The surface we are looking at is one face of a helix, where aromatic side chains sit among charged ones, together with the loops beside it. It belongs to our target, an endonuclease VII domain-containing protein from Mycobacteriales, and a 78-residue minibinder covers it with its second and third helices.

Here is the target: MKNYGLTAEDYWKLYEHQRKINEANGLPGVCAICGKGKGLKKNLAVDHDHKTGYVRGLLETCCNRNVLGHLGDSIEALERAIEYLKNPPAFDVIGKVVAPIESGQGLDIRPETKEET

And here is the binder, our first working design: GPEEEKEARLAAVKKLAAEILKEAGEKEMSEEELKKRLEKLMMKHAKSDDEYMNFTPVVMDMMDDFLEKEKAKRAAAQ

Structure prediction before any mutation:
Amino acid sequence: MKNYGLTAEDYWKLYEHQRKINEANGLPGVCAICGKGKGLKKNLAVDHDHKTGYVRGLLETCCNRNVLGHLGDSIEALERAIEYLKNPPAFDVIGKVVAPIESGQGLDIRPETKEET
Amino acid sequence: GPEEEKEARLAAVKKLAAEILKEAGEKEMSEEELKKRLEKLMMKHAKSDDEYMNFTPVVMDMMDDFLEKEKAKRAAAQ
């Protein structure tokens, strides 16, 4: 694997290891984050730490770009995302309100603009 | 064209992987040796890193199916 300094043996070892962990968790693929992606049609990437250059593992391309890349490889940002999911601020501010699409109650909430009325 | 050549290389890898797996069932090849042979097969035929990565799920699935069947065979024989 010339682009990342990996041997073919190293790639096989990473793939096998990550797949075994995911299988133990009932996940169908290889990605160390989402548990998806088998490497077909280039849907896995070899992730590396941008500061050190070390290879960290294999990630589904969207997890590599849209989770880690978007959040700037920041542990602190990821910790805030975890805390957000555990304690959504809406629960504290407005209580538990069900969005119309998710409720299935058929409410068509058309946003009324303040300028119209 | 180039995509037909990639398909042909994958087909060749699958056929040769099946032959290695058949040999492993007949000769009591170690799991470590089996993995090395399959890895070497993929390296020999892949024309790029991307192609090697594309071979990996196919070949590893074939290996895992074989190993699962071998476990079942040994359990039934005991």

Nothing here has been measured at the bench; the structures and the effects on binding are all computed.

After D61W, the binder is predicted to hold the target far more loosely than the working design does. Asp61, on the binder's third helix, forms a salt bridge with target Arg19. Tryptophan has no charge to offer, which may be the trouble, though the variant cannot be placed reliably.

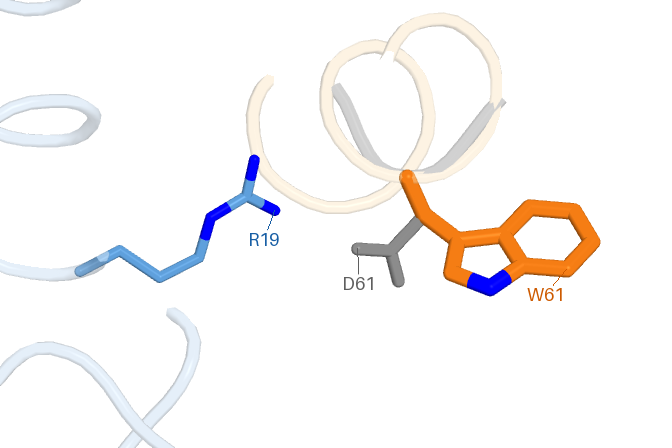
D61W laid onto the earlier pose near target Arg19, with the old side chain gray, the new one orange and the target blue. These views use one predicted model apiece and draw its polar contacts as dashes; a bond that most other predictions lack is treated as absent in the text.

For the M53W variant, predicted binding strength shrinks sharply. Binder Met53, on the same helix, rests against target Tyr11. No trustworthy pose emerges with tryptophan, so we can only suspect that its rigid rings do not fit where a flexible chain does.

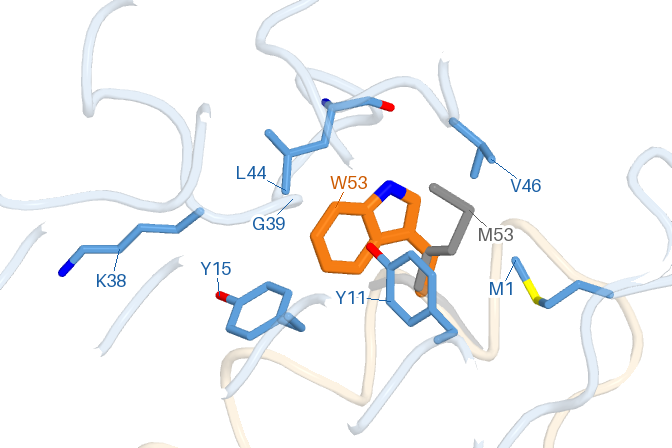
M53W superimposed on the earlier pose, among target residues including Tyr11, Tyr15 and Val46.

The computed verdict on D50Y is that binding is much worsened. Binder Asp50, early in the third helix, lies against target Lys42 and pairs with its charge. Tyrosine trades that charge for bulk, and the binding arrangement becomes uncertain.

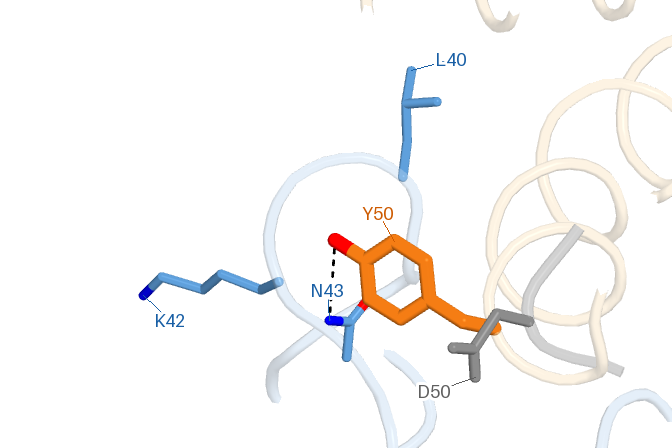
D50Y with target Leu40, Lys42 and Asn43.

The Y52L variant is predicted to be detrimental. Binder Tyr52 touches target Ala8 and Tyr11 and hydrogen-bonds to the backbone of that alanine. Leucine removes ring and hydroxyl together, and without a dependable pose this design cannot tell us which matters.

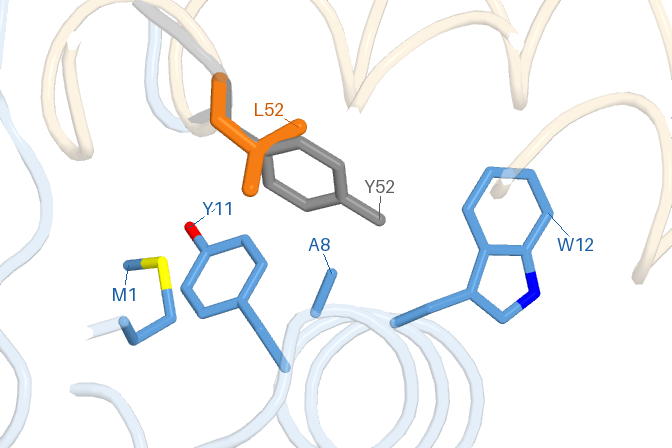
Y52L laid onto the earlier pose, with target Ala8, Tyr11 and Trp12.

Following T56F, the modelled complex is less stable. Binder Thr56 nestles against target Tyr11 and Tyr15 midway along the third helix. There may be too little room for another ring, although the variant's position is unresolved.

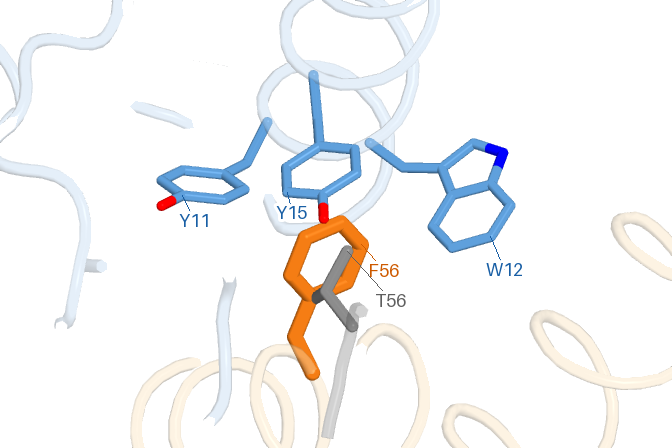
T56F with target Tyr11, Trp12 and Tyr15.

After D50S, the binder is expected to hold on about as tightly as the working design. The salt bridge to target Lys42 goes, but serine hydrogen-bonds with target Asn43, including through the backbone. One polar interaction seems to substitute for another, and we keep Asp50.

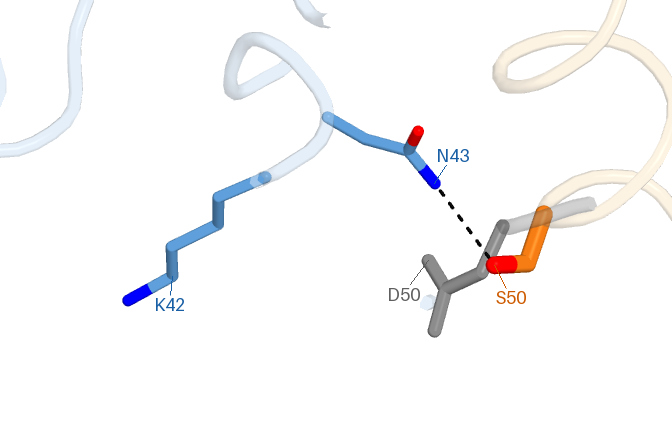
D50S with target Lys42 and Asn43.

For M60F, the computed strength of binding falls steeply. Binder Met60 reaches from the third helix across target Trp12, Tyr15, Glu16 and Arg19. Phenylalanine yields no convincing pose, perhaps because a flat ring cannot bend along that surface.

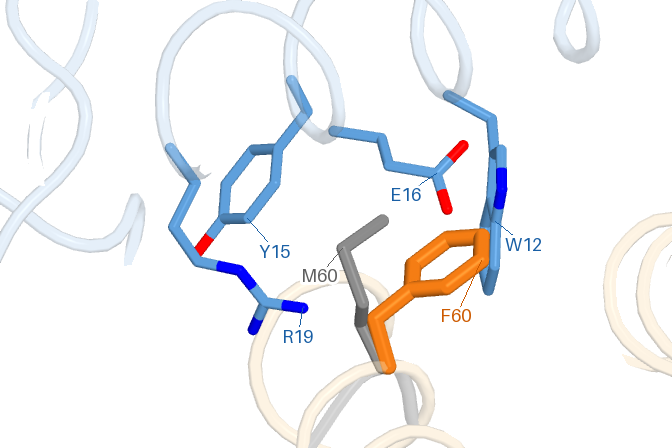
M60F superimposed on the earlier pose, with target Trp12, Tyr15, Glu16 and Arg19.

With M60E in the binder, the predicted verdict is greatly worsened binding. Again there is no reliable placement. Glutamate would replace methionine's greasy contact with a negative charge beside target Glu16, which plausibly costs both packing and electrostatics.

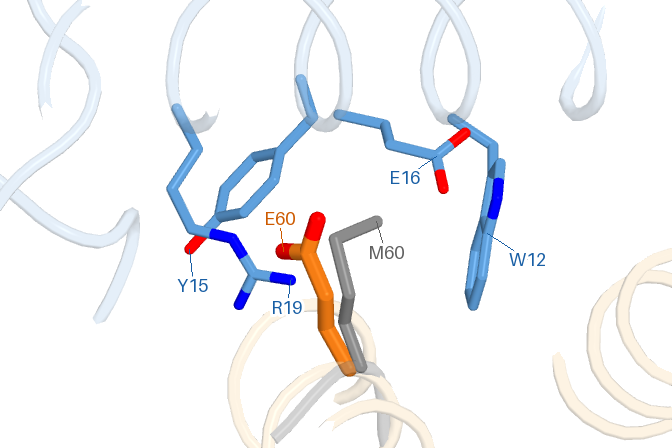
M60E laid onto the earlier pose, with target Trp12, Tyr15, Glu16 and Arg19.

The D49M variant comes out of the calculation as beneficial. Binder Asp49, near the start of the third helix, touches target Met1 and hydrogen-bonds to the backbone of target Lys2. Methionine gives up that bond, keeps the Met1 contact and extends to target Thr7, Ala8 and Tyr11, so broader nonpolar burial probably pays for the loss. Elsewhere, binder Glu39 gains a hydrogen bond to target Trp12, and binder Asp50 and Met53 engage target Asn43. We carry D49M into the working design.

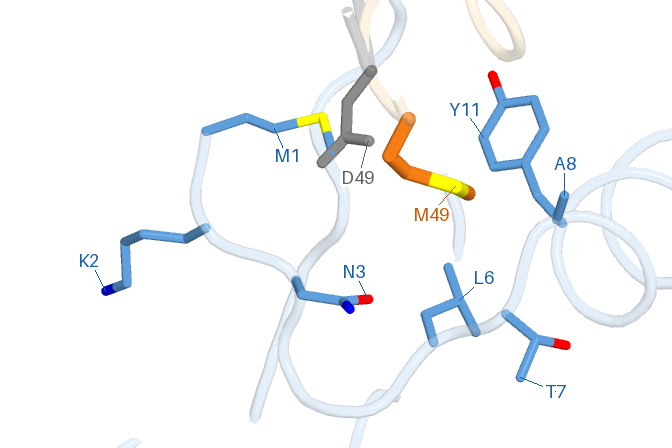
D49M with target residues including Met1, Lys2, Thr7, Ala8 and Tyr11.

Following V59L, the complex is predicted to be less stable. Either side chain meets target Trp12 from the third helix, but with leucine, binder Glu39 loses its hydrogen bond to that ring, and binder Asn54 its backbone bond to target Asn43. Although binder Leu38 now reaches the tryptophan, the extra carbon may nudge the interface out of register.

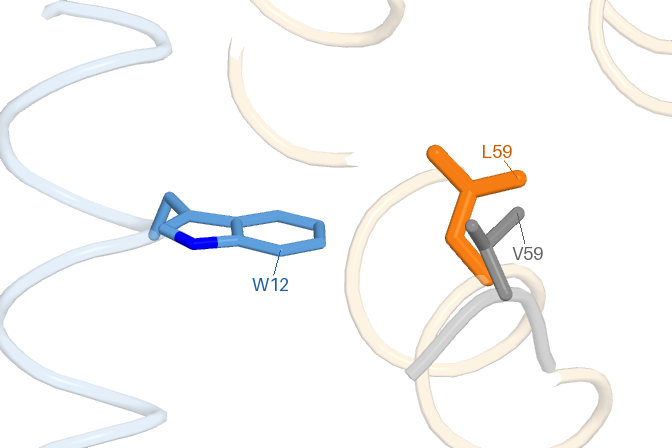
V59L beside target Trp12.

After P57V, the modelled grip is far looser than the working design's. Binder Pro57 lies against target Tyr15, Lys38 and Leu40, and valine keeps these and adds target Gly39. Binder Glu39 loses its bond to target Trp12, and binder Asp64 its packing against target Arg19. The local contacts do not explain so large a drop; proline may be shaping the third helix.

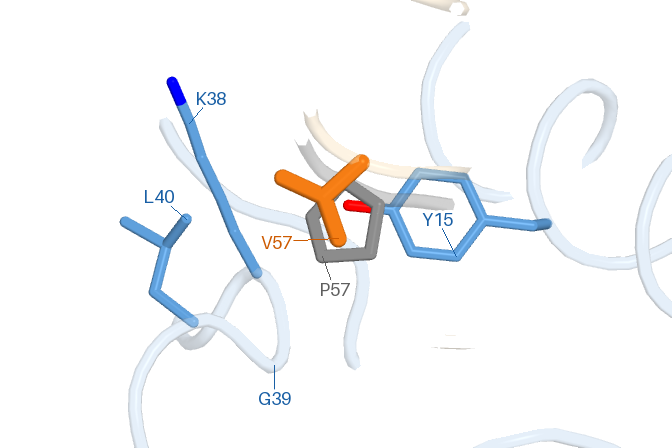
P57V with target Tyr15, Lys38, Gly39 and Leu40.

For the M42F variant, expected binding strength shrinks greatly. Binder Met42, on the second helix, leans on target Trp12, and phenylalanine reaches target Ala8 as well. Some neighbouring packing is gained, but hydrogen bonds to target Trp12 and Asn43 disappear, and binder Lys35 approaches the like charge of target Arg19. The ring may be wedging the helix aside.

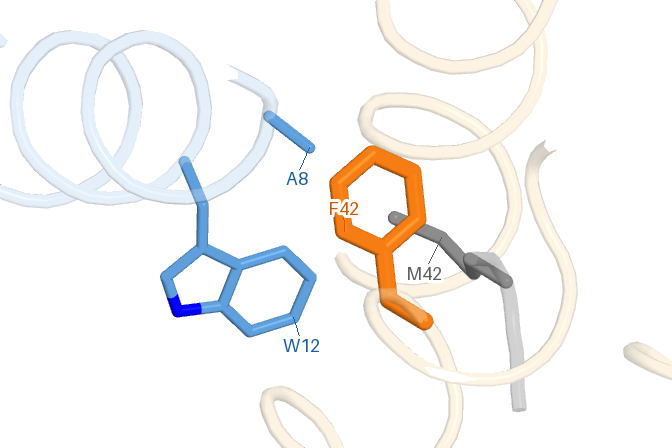
M42F with target Ala8 and Trp12.

The computed verdict on E39P is improved binding. Binder Glu39, on the second helix, both touches and hydrogen-bonds to target Trp12; proline keeps only the packing. Meanwhile binder Met49, Asp50 and Met53 all pick up target Tyr4, while binder Asp61 loses a salt bridge to target Lys38 and binder Asp64 stops pressing on target Arg19. A compact nonpolar ring may let the binder settle differently. E39P joins D49M in the working design.

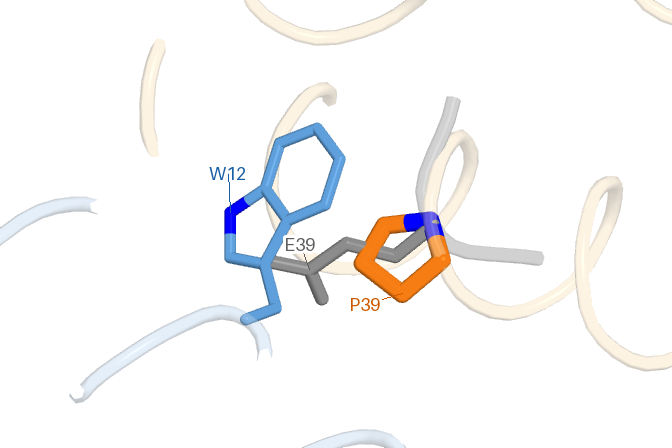
E39P beside target Trp12.

The prediction for M53Y is that it is detrimental. Binder Met53 now contacts target Tyr4, Tyr11 and Asn43. Tyrosine exchanges target Tyr4 for Val46, and binder Met49 and Asp50 lose their hold on Tyr4 too. As with tryptophan, an aromatic ring seems awkward in this space.

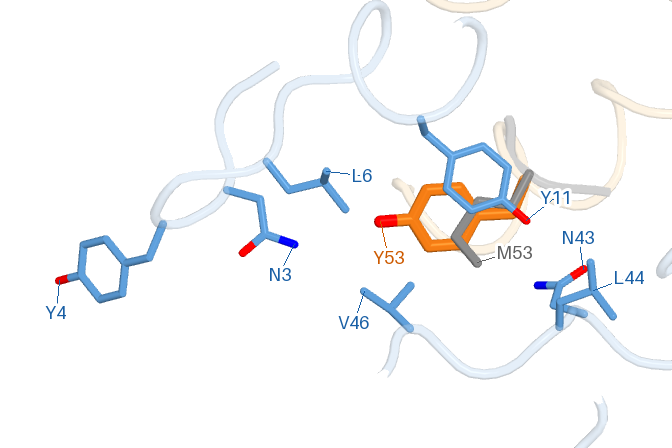
M53Y with target residues including Tyr4, Tyr11, Asn43 and Val46.

Following M60R, the modelled complex is about equally stable. Like methionine, arginine stretches over target Trp12, Tyr15 and Glu16. It adds a salt bridge to that glutamate but sits near positive target Arg19, and the two effects may cancel. Met60 stays in the working design.

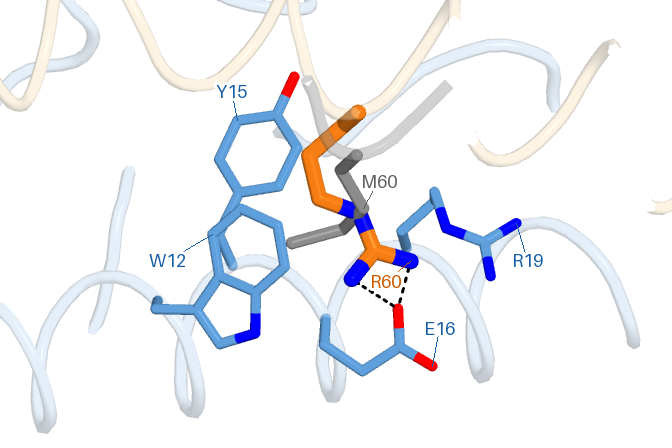
M60R with target Trp12, Tyr15, Glu16 and Arg19.

After Y52F, the binder is predicted to hold on more tightly than the working design. The hydrogen bond to the backbone of target Ala8 goes, as does binder Met49's contact with target Met1, but the ring now meets target Trp12 alongside Ala8 and Tyr11. Set beside the leucine result, this suggests that the ring is what counts and the hydroxyl is dispensable. We carry Y52F forward.

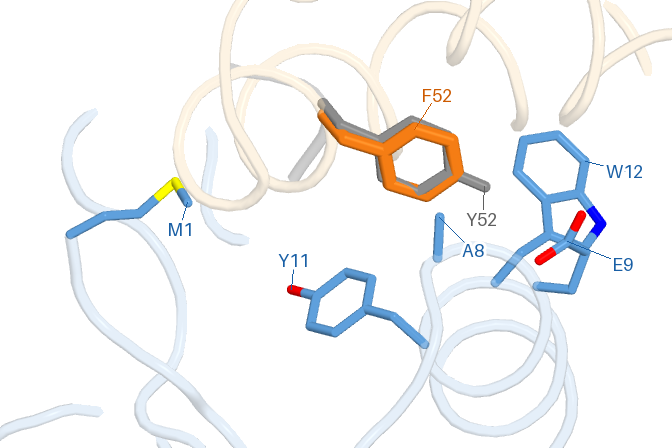
Y52F with target residues including Ala8, Tyr11 and Trp12.

For D50I, computed binding strength shrinks. Binder Asp50 by now hydrogen-bonds to target Tyr4 and, through the backbone, to target Asn43. Isoleucine only grazes that asparagine, and binder Met49 and Met53 come away from the tyrosine. Since serine is tolerated here and tyrosine is not, the position appears to suit something small and polar.

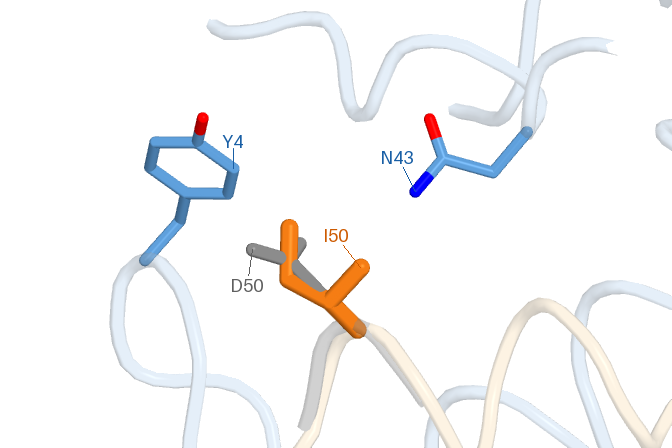
D50I with target Tyr4 and Asn43.

So the best design of the series combines D49M, E39P and Y52F. It is predicted to bind far better than the starting design, and its interface is modelled with confidence.

Here is its sequence: GPEEEKEARLAAVKKLAAEILKEAGEKEMSEEELKKRLPKLMMKHAKSMDEFMNFTPVVMDMMDDFLEKEKAKRAAAQ

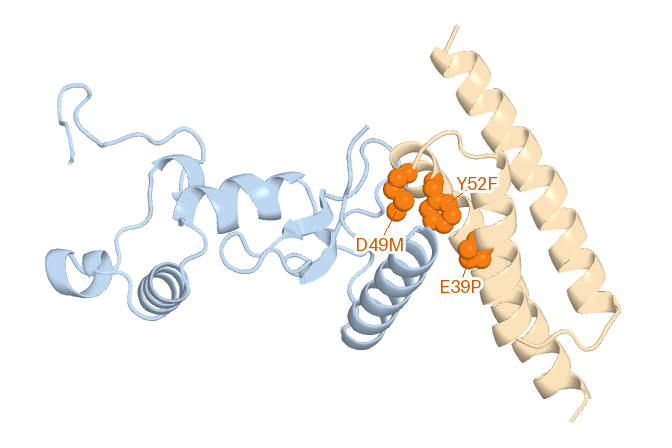
The whole final complex, with the target pale blue, the binder pale orange and the side chains changed by D49M, E39P and Y52F as orange spheres.

What, then, does this target want? The predictions favor a close-fitting nonpolar cover for its aromatic helix face. Binder Leu38, Pro39, Met42, Val59 and Met63 surround target Trp12, while a plain aromatic ring at binder position 52 and a small side chain at 56 span that tryptophan and target Tyr11. Flexible methionines at binder positions 49 and 53 reach target Tyr4 and Tyr11, proline is preferred at 57, and position 60 suits a long, pliable chain without negative charge.

Around that core, the predictions favor polar partners: a small hydrogen-bonding residue at binder position 50, and an acid at 61, which joins binder Asp64 in pairing with target Arg19. What they discourage is extra bulk, whether aromatic rings at binder positions 42, 50, 53, 56, 60 and 61 or simply leucine at 59. On this surface, a side chain that touches more of the target can still weaken predicted binding when its neighbours lose their contacts.